# Side-chain replacements in a nanobody against a DUF4176 protein

The target is a DUF4176 domain-containing protein from Lactobacillales.

Target sequence: MLPIGSIVFLQEGSQKLMIISRSVVVEEQGRNVLFDYSASLYPLGINPERTYYFNKENIDKVIFEGYKDEEEERFQELYEQWLEDEGSRYPKGKVVGKDK

Starting nanobody, numbered sequentially along the chain: EVQLVESGGGVVQPGRSLRLSCAASGFRISFYSMHWVRQAPGKGLEWIGNIDGFGYTNYNPSLKSLVTISRDDSTNTLYLQMNSLRAEDTAIYYCARALQPFSPGSPLDYWGKGTLVTVSS

Folding the sequences together gives this model.
Amino acid sequence: MLPIGSIVFLQEGSQKLMIISRSVVVEEQGRNVLFDYSASLYPLGINPERTYYFNKENIDKVIFEGYKDEEEERFQELYEQWLEDEGSRYPKGKVVGKDK
Amino acid sequence: EVQLVESGGGVVQPGRSLRLSCAASGFRISFYSMHWVRQAPGKGLEWIGNIDGFGYTNYNPSLKSLVTISRDDSTNTLYLQMNSLRAEDTAIYYCARALQPFSPGSPLDYWGKGTLVTVSS
């Protein structure tokens, strides 16, 4: 799992994205789906109207890996517990041509 | 299924303290931001505060000296301690869970039925 602040390109994407959240539950068509990541445009930053949701298999290239410390390691442990106990019941979200 | 049940409401005299409980089932409260929200009669919702998955608390600035939010992970229970109660604190008090795990800023998607607190002489 990439830390927040990581910068990536998506497959068939033309713009750099900065990862802002992990383990994101999103409502799509009346149901909740799980994405690995949400991101904003680099270098412009957070814009609620232009948030990108994707999974690790949608990443083409990691340009920069964000900061990691013991708190990030603890987050990943808690995420794994949550995924096993509760999160695995969500269907995986799919990227549908959103990155032009 | 996800359920939240508030308890501990009732009639209390001004100046007294009161502790509300929110029993959660169907999920572990330590994974989510848990919130207290109140609604006075005929008024809109007023956010009281939250406790997140790492145990950090945030409070409505207008209430922060009067309230404390805590949780007990072993009983899966959220608490609201209210001190120096006044007539304006008369409201229905709700607990709620954020949609996102580990994120205090996500929308609140599960709510309890609320517990009524009446502050009256």

All structures and binding outcomes described here are computed rather than measured.

(1) The first variant changes the binder's Y to I at position 32 and P to I at position 101, and is predicted to bind more weakly than the starting design, which remains the working design. Originally, Y32 in CDR1 hydrogen-bonds to target W82 and E86, and both it and P101 in CDR3 rest against W82. The variant cannot be placed reliably on the target. Isoleucine lacks tyrosine's ring and hydroxyl, a plausible cost, but either replacement could be responsible.

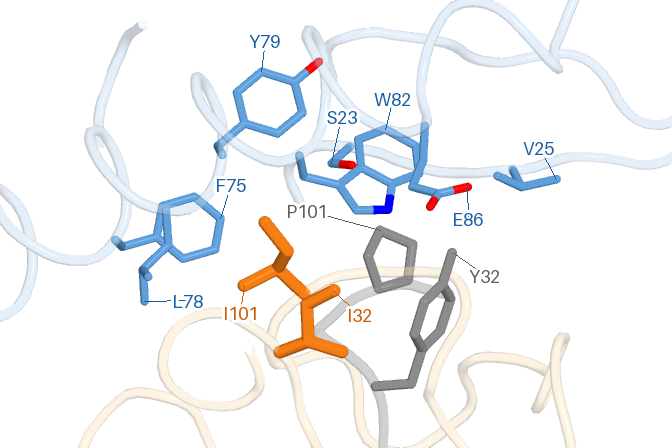
Y to I at position 32 and P to I at position 101 near target V25, W82 and E86, with old side chains gray, new ones orange and target residues blue. These views use one predicted model apiece and draw its polar contacts as dashes; the text follows the consensus of the predictions, so the two can differ.

(2) Replacing F with N at position 31 is probably neutral for predicted binding, and is not kept. F31 lies against target Q81, W82 and E86, whereas N31, in a shifted pose, hydrogen-bonds to target R74 and touches L78. Binder R28 loses its links to target D85 and E86, and Y32 trades its hydrogen bond to W82 for one to D85. New backbone bonds from binder S30 and G53 to target R74 may offset the losses.

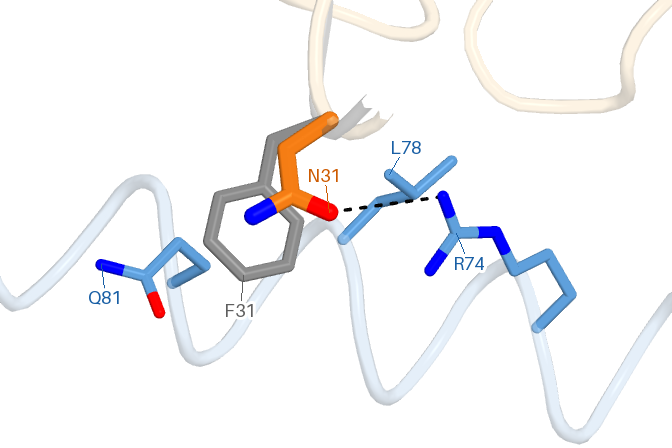
F to N at position 31 near target R74, L78 and Q81, with the old binder laid onto the new pose.

(3) The variant with S to A at position 33 and S to V at position 103 is expected to bind more strongly, and becomes the working design. Neither position holds a steady target contact before or after. Elsewhere, binder G26 gains a backbone hydrogen bond to target R89, and binder Q100 leaves target V24. The benefit may be indirect and cannot be assigned to either replacement.

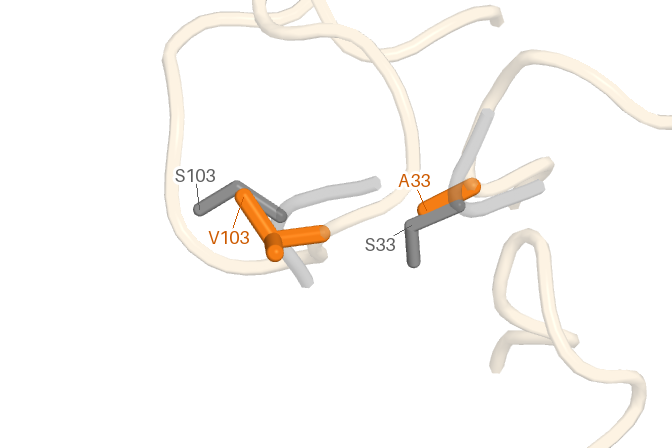
S to A at position 33 and S to V at position 103, with no target residue close enough to draw.

(4) Carrying G to P at position 53 in CDR2, the binder matches the working design in predicted binding, so glycine stays. Glycine has no steady contact, and proline only grazes target L78. Binder F54 gains contact with target R74 and binder Y56 hydrogen-bonds to target E71, while the G26 bond disappears. These changes may roughly cancel.

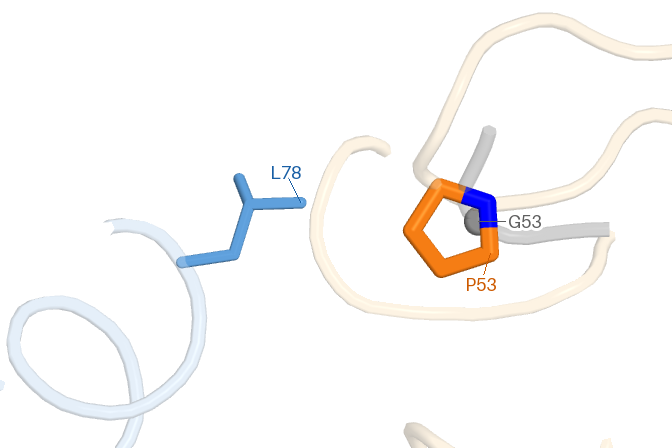
G to P at position 53 beside target L78.

(5) With F to N at position 31 and F to M at position 54, much predicted affinity is lost, and the pair is dropped. In the working design, F31 covers target Q81, W82 and E86, while F54 meets target F75 and L78. No dependable pose emerges for the variant. Since N31 alone is tolerated in the starting design, suspicion falls on methionine or on removing both rings together.

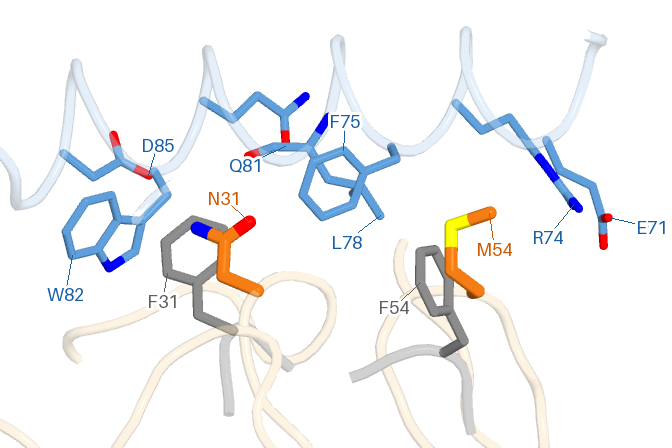
F to N at position 31 and F to M at position 54 near target F75, L78, Q81 and W82.

(6) Set against the working design, the variant with Y to S at position 32 is predicted to bind far more weakly, and its placement is uncertain. This single replacement isolates the tyrosine's importance. Serine keeps a hydroxyl, but is probably too short to reach target W82 and E86, and has no ring to lay against the tryptophan.

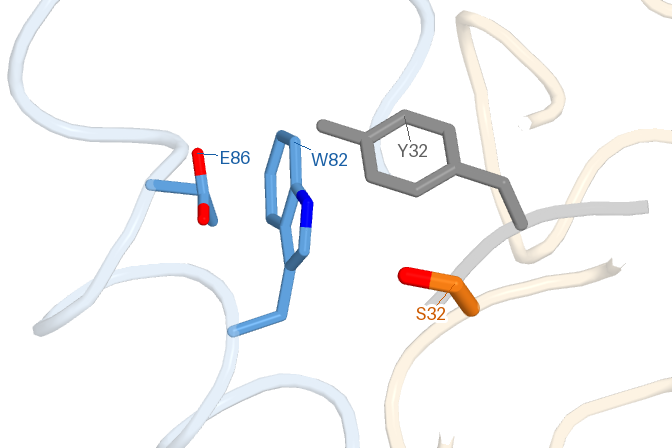
Y to S at position 32 beside target W82 and E86.

(7) Combining F to N at position 31 with F to Y at position 102 probably gives a worse binder, by prediction, and neither is kept. F102 in CDR3 normally sits among target F75, L78, Y79 and W82, a largely hydrophobic cluster where a hydroxyl could be costly to bury. However, the F31 ring is also gone, and the variant yields no trustworthy pose to help separate the effects.

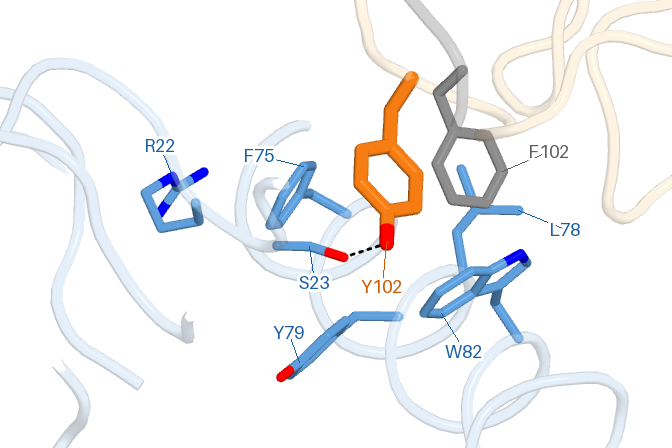
F to Y at position 102 among target F75, L78, Y79 and W82.

(8) The variant with G to P at position 26 and Q to Y at position 100 is expected to bind far more weakly, and is set aside. Beforehand, G26 makes a backbone hydrogen bond to target R89, while Q100 touches target V25 and bonds to its backbone. The new contacts cannot be established. Proline may constrain CDR1 unfavorably, or tyrosine may fit poorly beside the target strand.

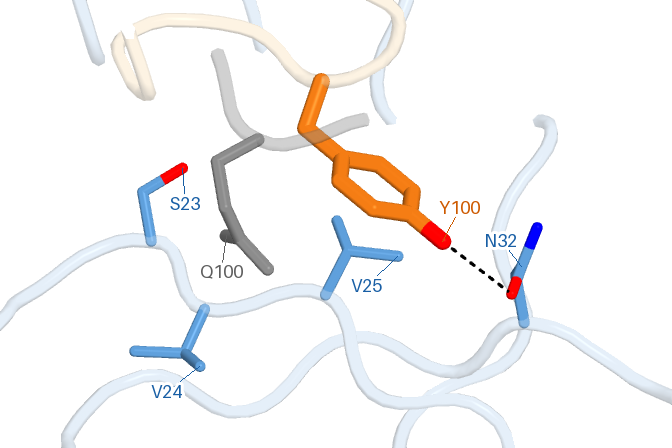
Q to Y at position 100 near target S23, V24, V25 and N32.

(9) As a result of Q to S at position 100 and D to A at position 109, predicted affinity rises greatly, and both CDR3 replacements enter the working design. Serine keeps the hydrogen bond to the backbone of target V25 without glutamine's packing, and the G26 bond is lost. Position 109 has no steady contact in either form. The contacts do not explain the gain, which might reflect a less flexible side chain at 100 or the removal of negative charge facing an acidic target.

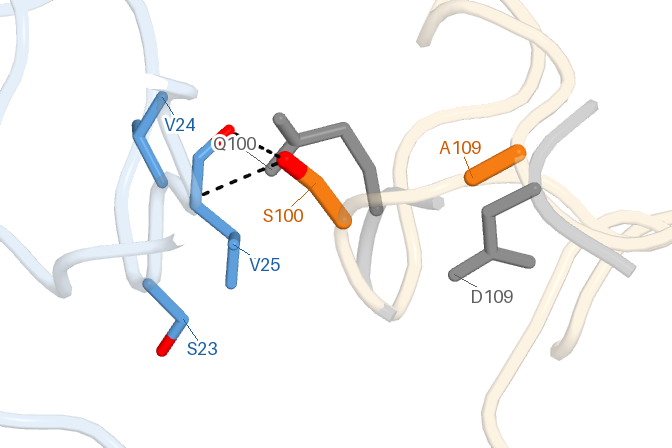
Q to S at position 100 and D to A at position 109, with target S23, V24 and V25.

(10) Bearing S to K at position 30 in CDR1, the binder is predicted to outperform the working design, and takes its place. Serine has no steady partner, whereas lysine reaches target Q81 with a hydrogen bond. Binder F31 also gains packing against target L78, and binder F54 against target E71 and R74. The longer side chain may help seat both loops on the target helix.

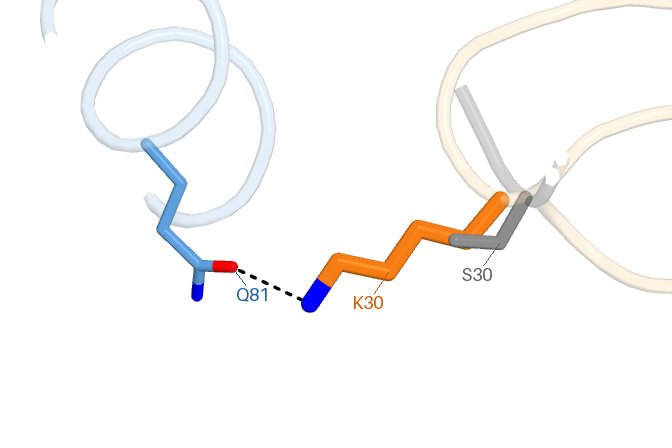
S to K at position 30 beside target Q81.

(11) Compared with the working design, the variant with F to Q at position 54 and S to M at position 100 binds far more weakly in the prediction, and is discarded. It has no reliable pose. Polar glutamine may be a poor substitute for a ring spanning target E71, R74, F75 and L78, while methionine lacks serine's hydroxyl for bonding to the backbone of target V25. Either could account for the decline.

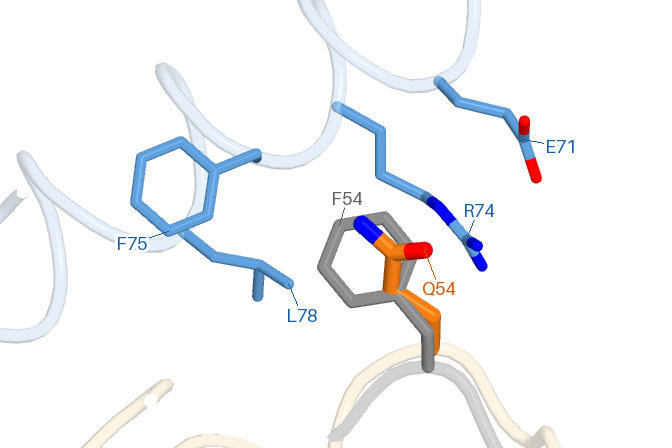
F to Q at position 54 near target E71, R74, F75 and L78.

(12) Pairing F to Y at position 54 with P to N at position 101 probably makes a far worse binder, as modelled, and the working design stands. Y54 only brushes target E71 and F75, giving up phenylalanine's broad packing, and binder Y56 loses a hydrogen bond to E71. N101 still meets target W82, as proline does. New contacts from binder V103 to target V24 and binder Y110 to target N32 apparently cannot compensate. The losses center on CDR2, although neither replacement is tested alone.

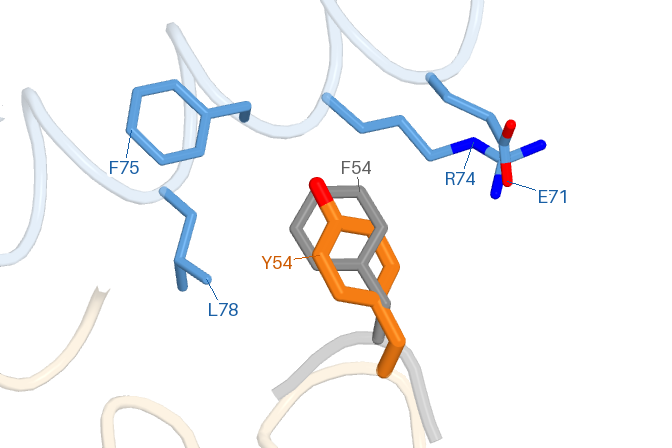
F to Y at position 54 near target E71, R74, F75 and L78.

(13) The variant with F to K at position 31 is expected to show far weaker binding, so phenylalanine stays. Its ring lies across target L78, Q81, W82 and E86, whereas the lysine variant finds no convincing placement. Despite the nearby acidic residues, a long, charged side chain may suit the leucine and tryptophan poorly. Small, neutral asparagine is tolerated in variant 2, but with a shifted pose.

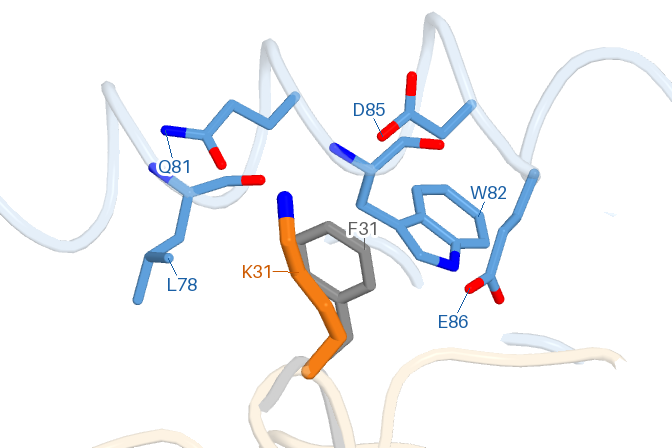
F to K at position 31, laid onto the earlier design's pose, near target L78, Q81, W82, D85 and E86.

(14) With G to P at position 53 and G to E at position 55, the binder surpasses the working design in predicted binding, and both replacements are carried forward. G53 only skims target R74, G55 and the new residues have no steady contact, and binder F54 loses its packing on target L78. The contacts therefore leave the gain unexplained. Replacing glycines may stiffen CDR2 usefully, though P53 alone is neutral in an earlier design.

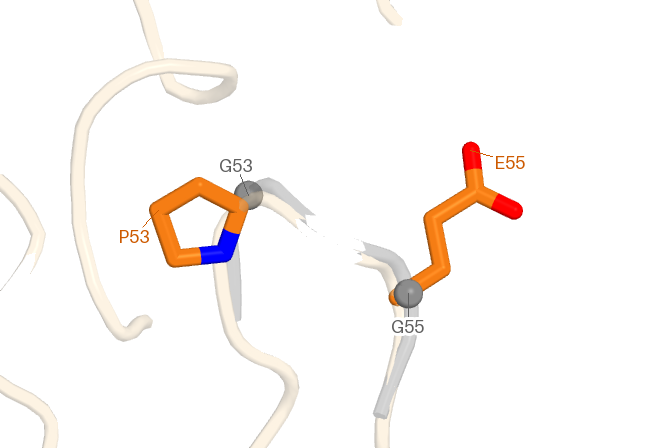
G to P at position 53 and G to E at position 55, with no target residue close enough to draw.

(15) On reverting K to S at position 30 and S to Q at position 100, predicted affinity falls sharply, and the reversions are rejected. Position 30 loses its hydrogen bond to target Q81. S100 by now nestles against target V24 and V25, whereas glutamine keeps only the V25 packing and backbone bond. Binder R28 gains a hydrogen bond to target Q81 and a salt bridge to D85, apparently too little in return. The result supports K30 and S100 as a pair.

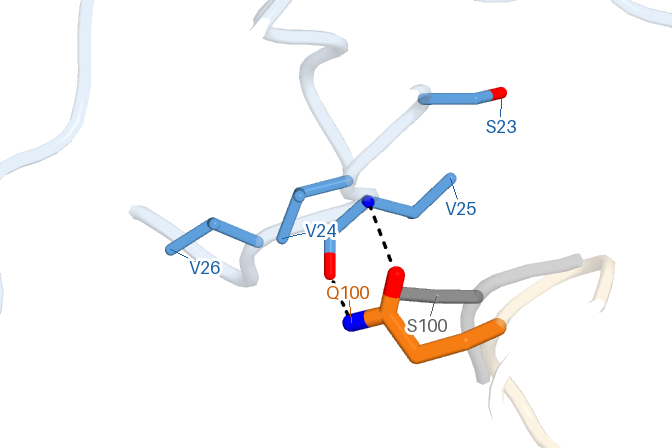
S to Q at position 100 beside target S23, V24, V25 and V26.

(16) Relative to the working design, the variant with F to Y at position 102 is predicted to bind far more weakly, and is not kept. Phenylalanine contacts target S23, F75, L78, Y79 and W82, while tyrosine retains only F75 and L78. The sole chemical difference is a hydroxyl, which suggests that this site lacks the room or the polar partner for it.

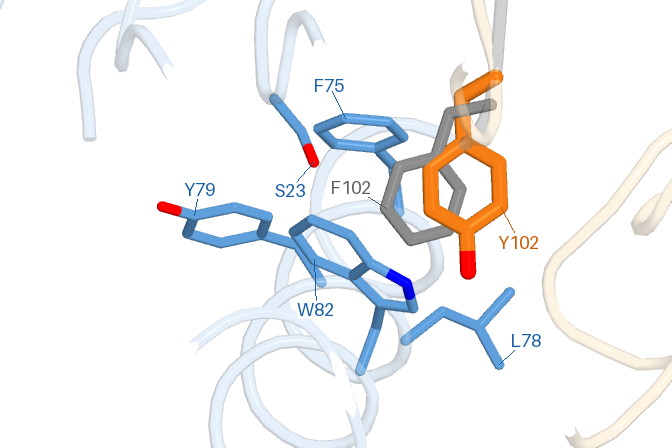
F to Y at position 102 among target S23, F75, L78, Y79 and W82.

The best design is variant 14, which has a confidently modelled interface and is predicted to bind far better than the start. It carries the new residues K30, A33, P53, E55, S100, V103 and A109.

Final sequence: EVQLVESGGGVVQPGRSLRLSCAASGFRIKFYAMHWVRQAPGKGLEWIGNIDPFEYTNYNPSLKSLVTISRDDSTNTLYLQMNSLRAEDTAIYYCARALSPFVPGSPLAYWGKGTLVTVSS

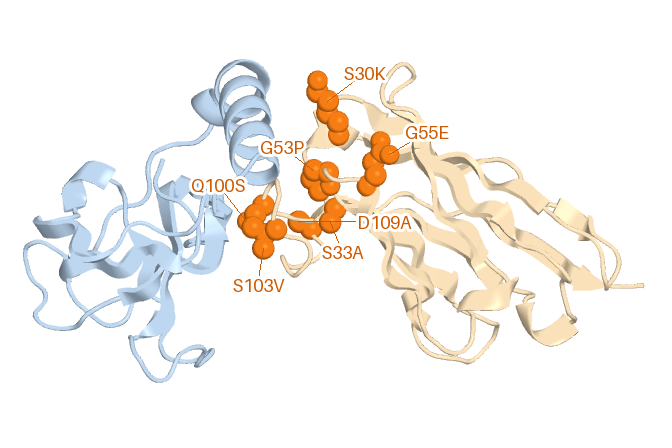
The final complex, with the target pale blue, the binder pale orange and side chains that differ from the start as orange spheres.

The predictions favor a binder that covers the target's helical face around F75, L78, Y79 and W82 with aromatic rings: phenylalanine at positions 31, 54 and 102, and tyrosine at 32 to hydrogen-bond with target W82 and E86. Binder P101 adds packing on W82. Around this core, binder R28, K30 and Y56 make hydrogen bonds with target E86, Q81 and E71, respectively. Along the target strand, binder L99 and V103 supply nonpolar contact, and a small hydrogen-bonding residue at 100 appears to suit the backbone of target V25. A33, P53, E55 and A109 make no steady contact and are favored only as members of paired replacements.

The predictions most clearly disfavor tyrosine at 102, lysine at 31 and serine at 32. Replacing F54 or P101, or placing a larger residue at 100, also looks risky, though that evidence comes only from combined replacements.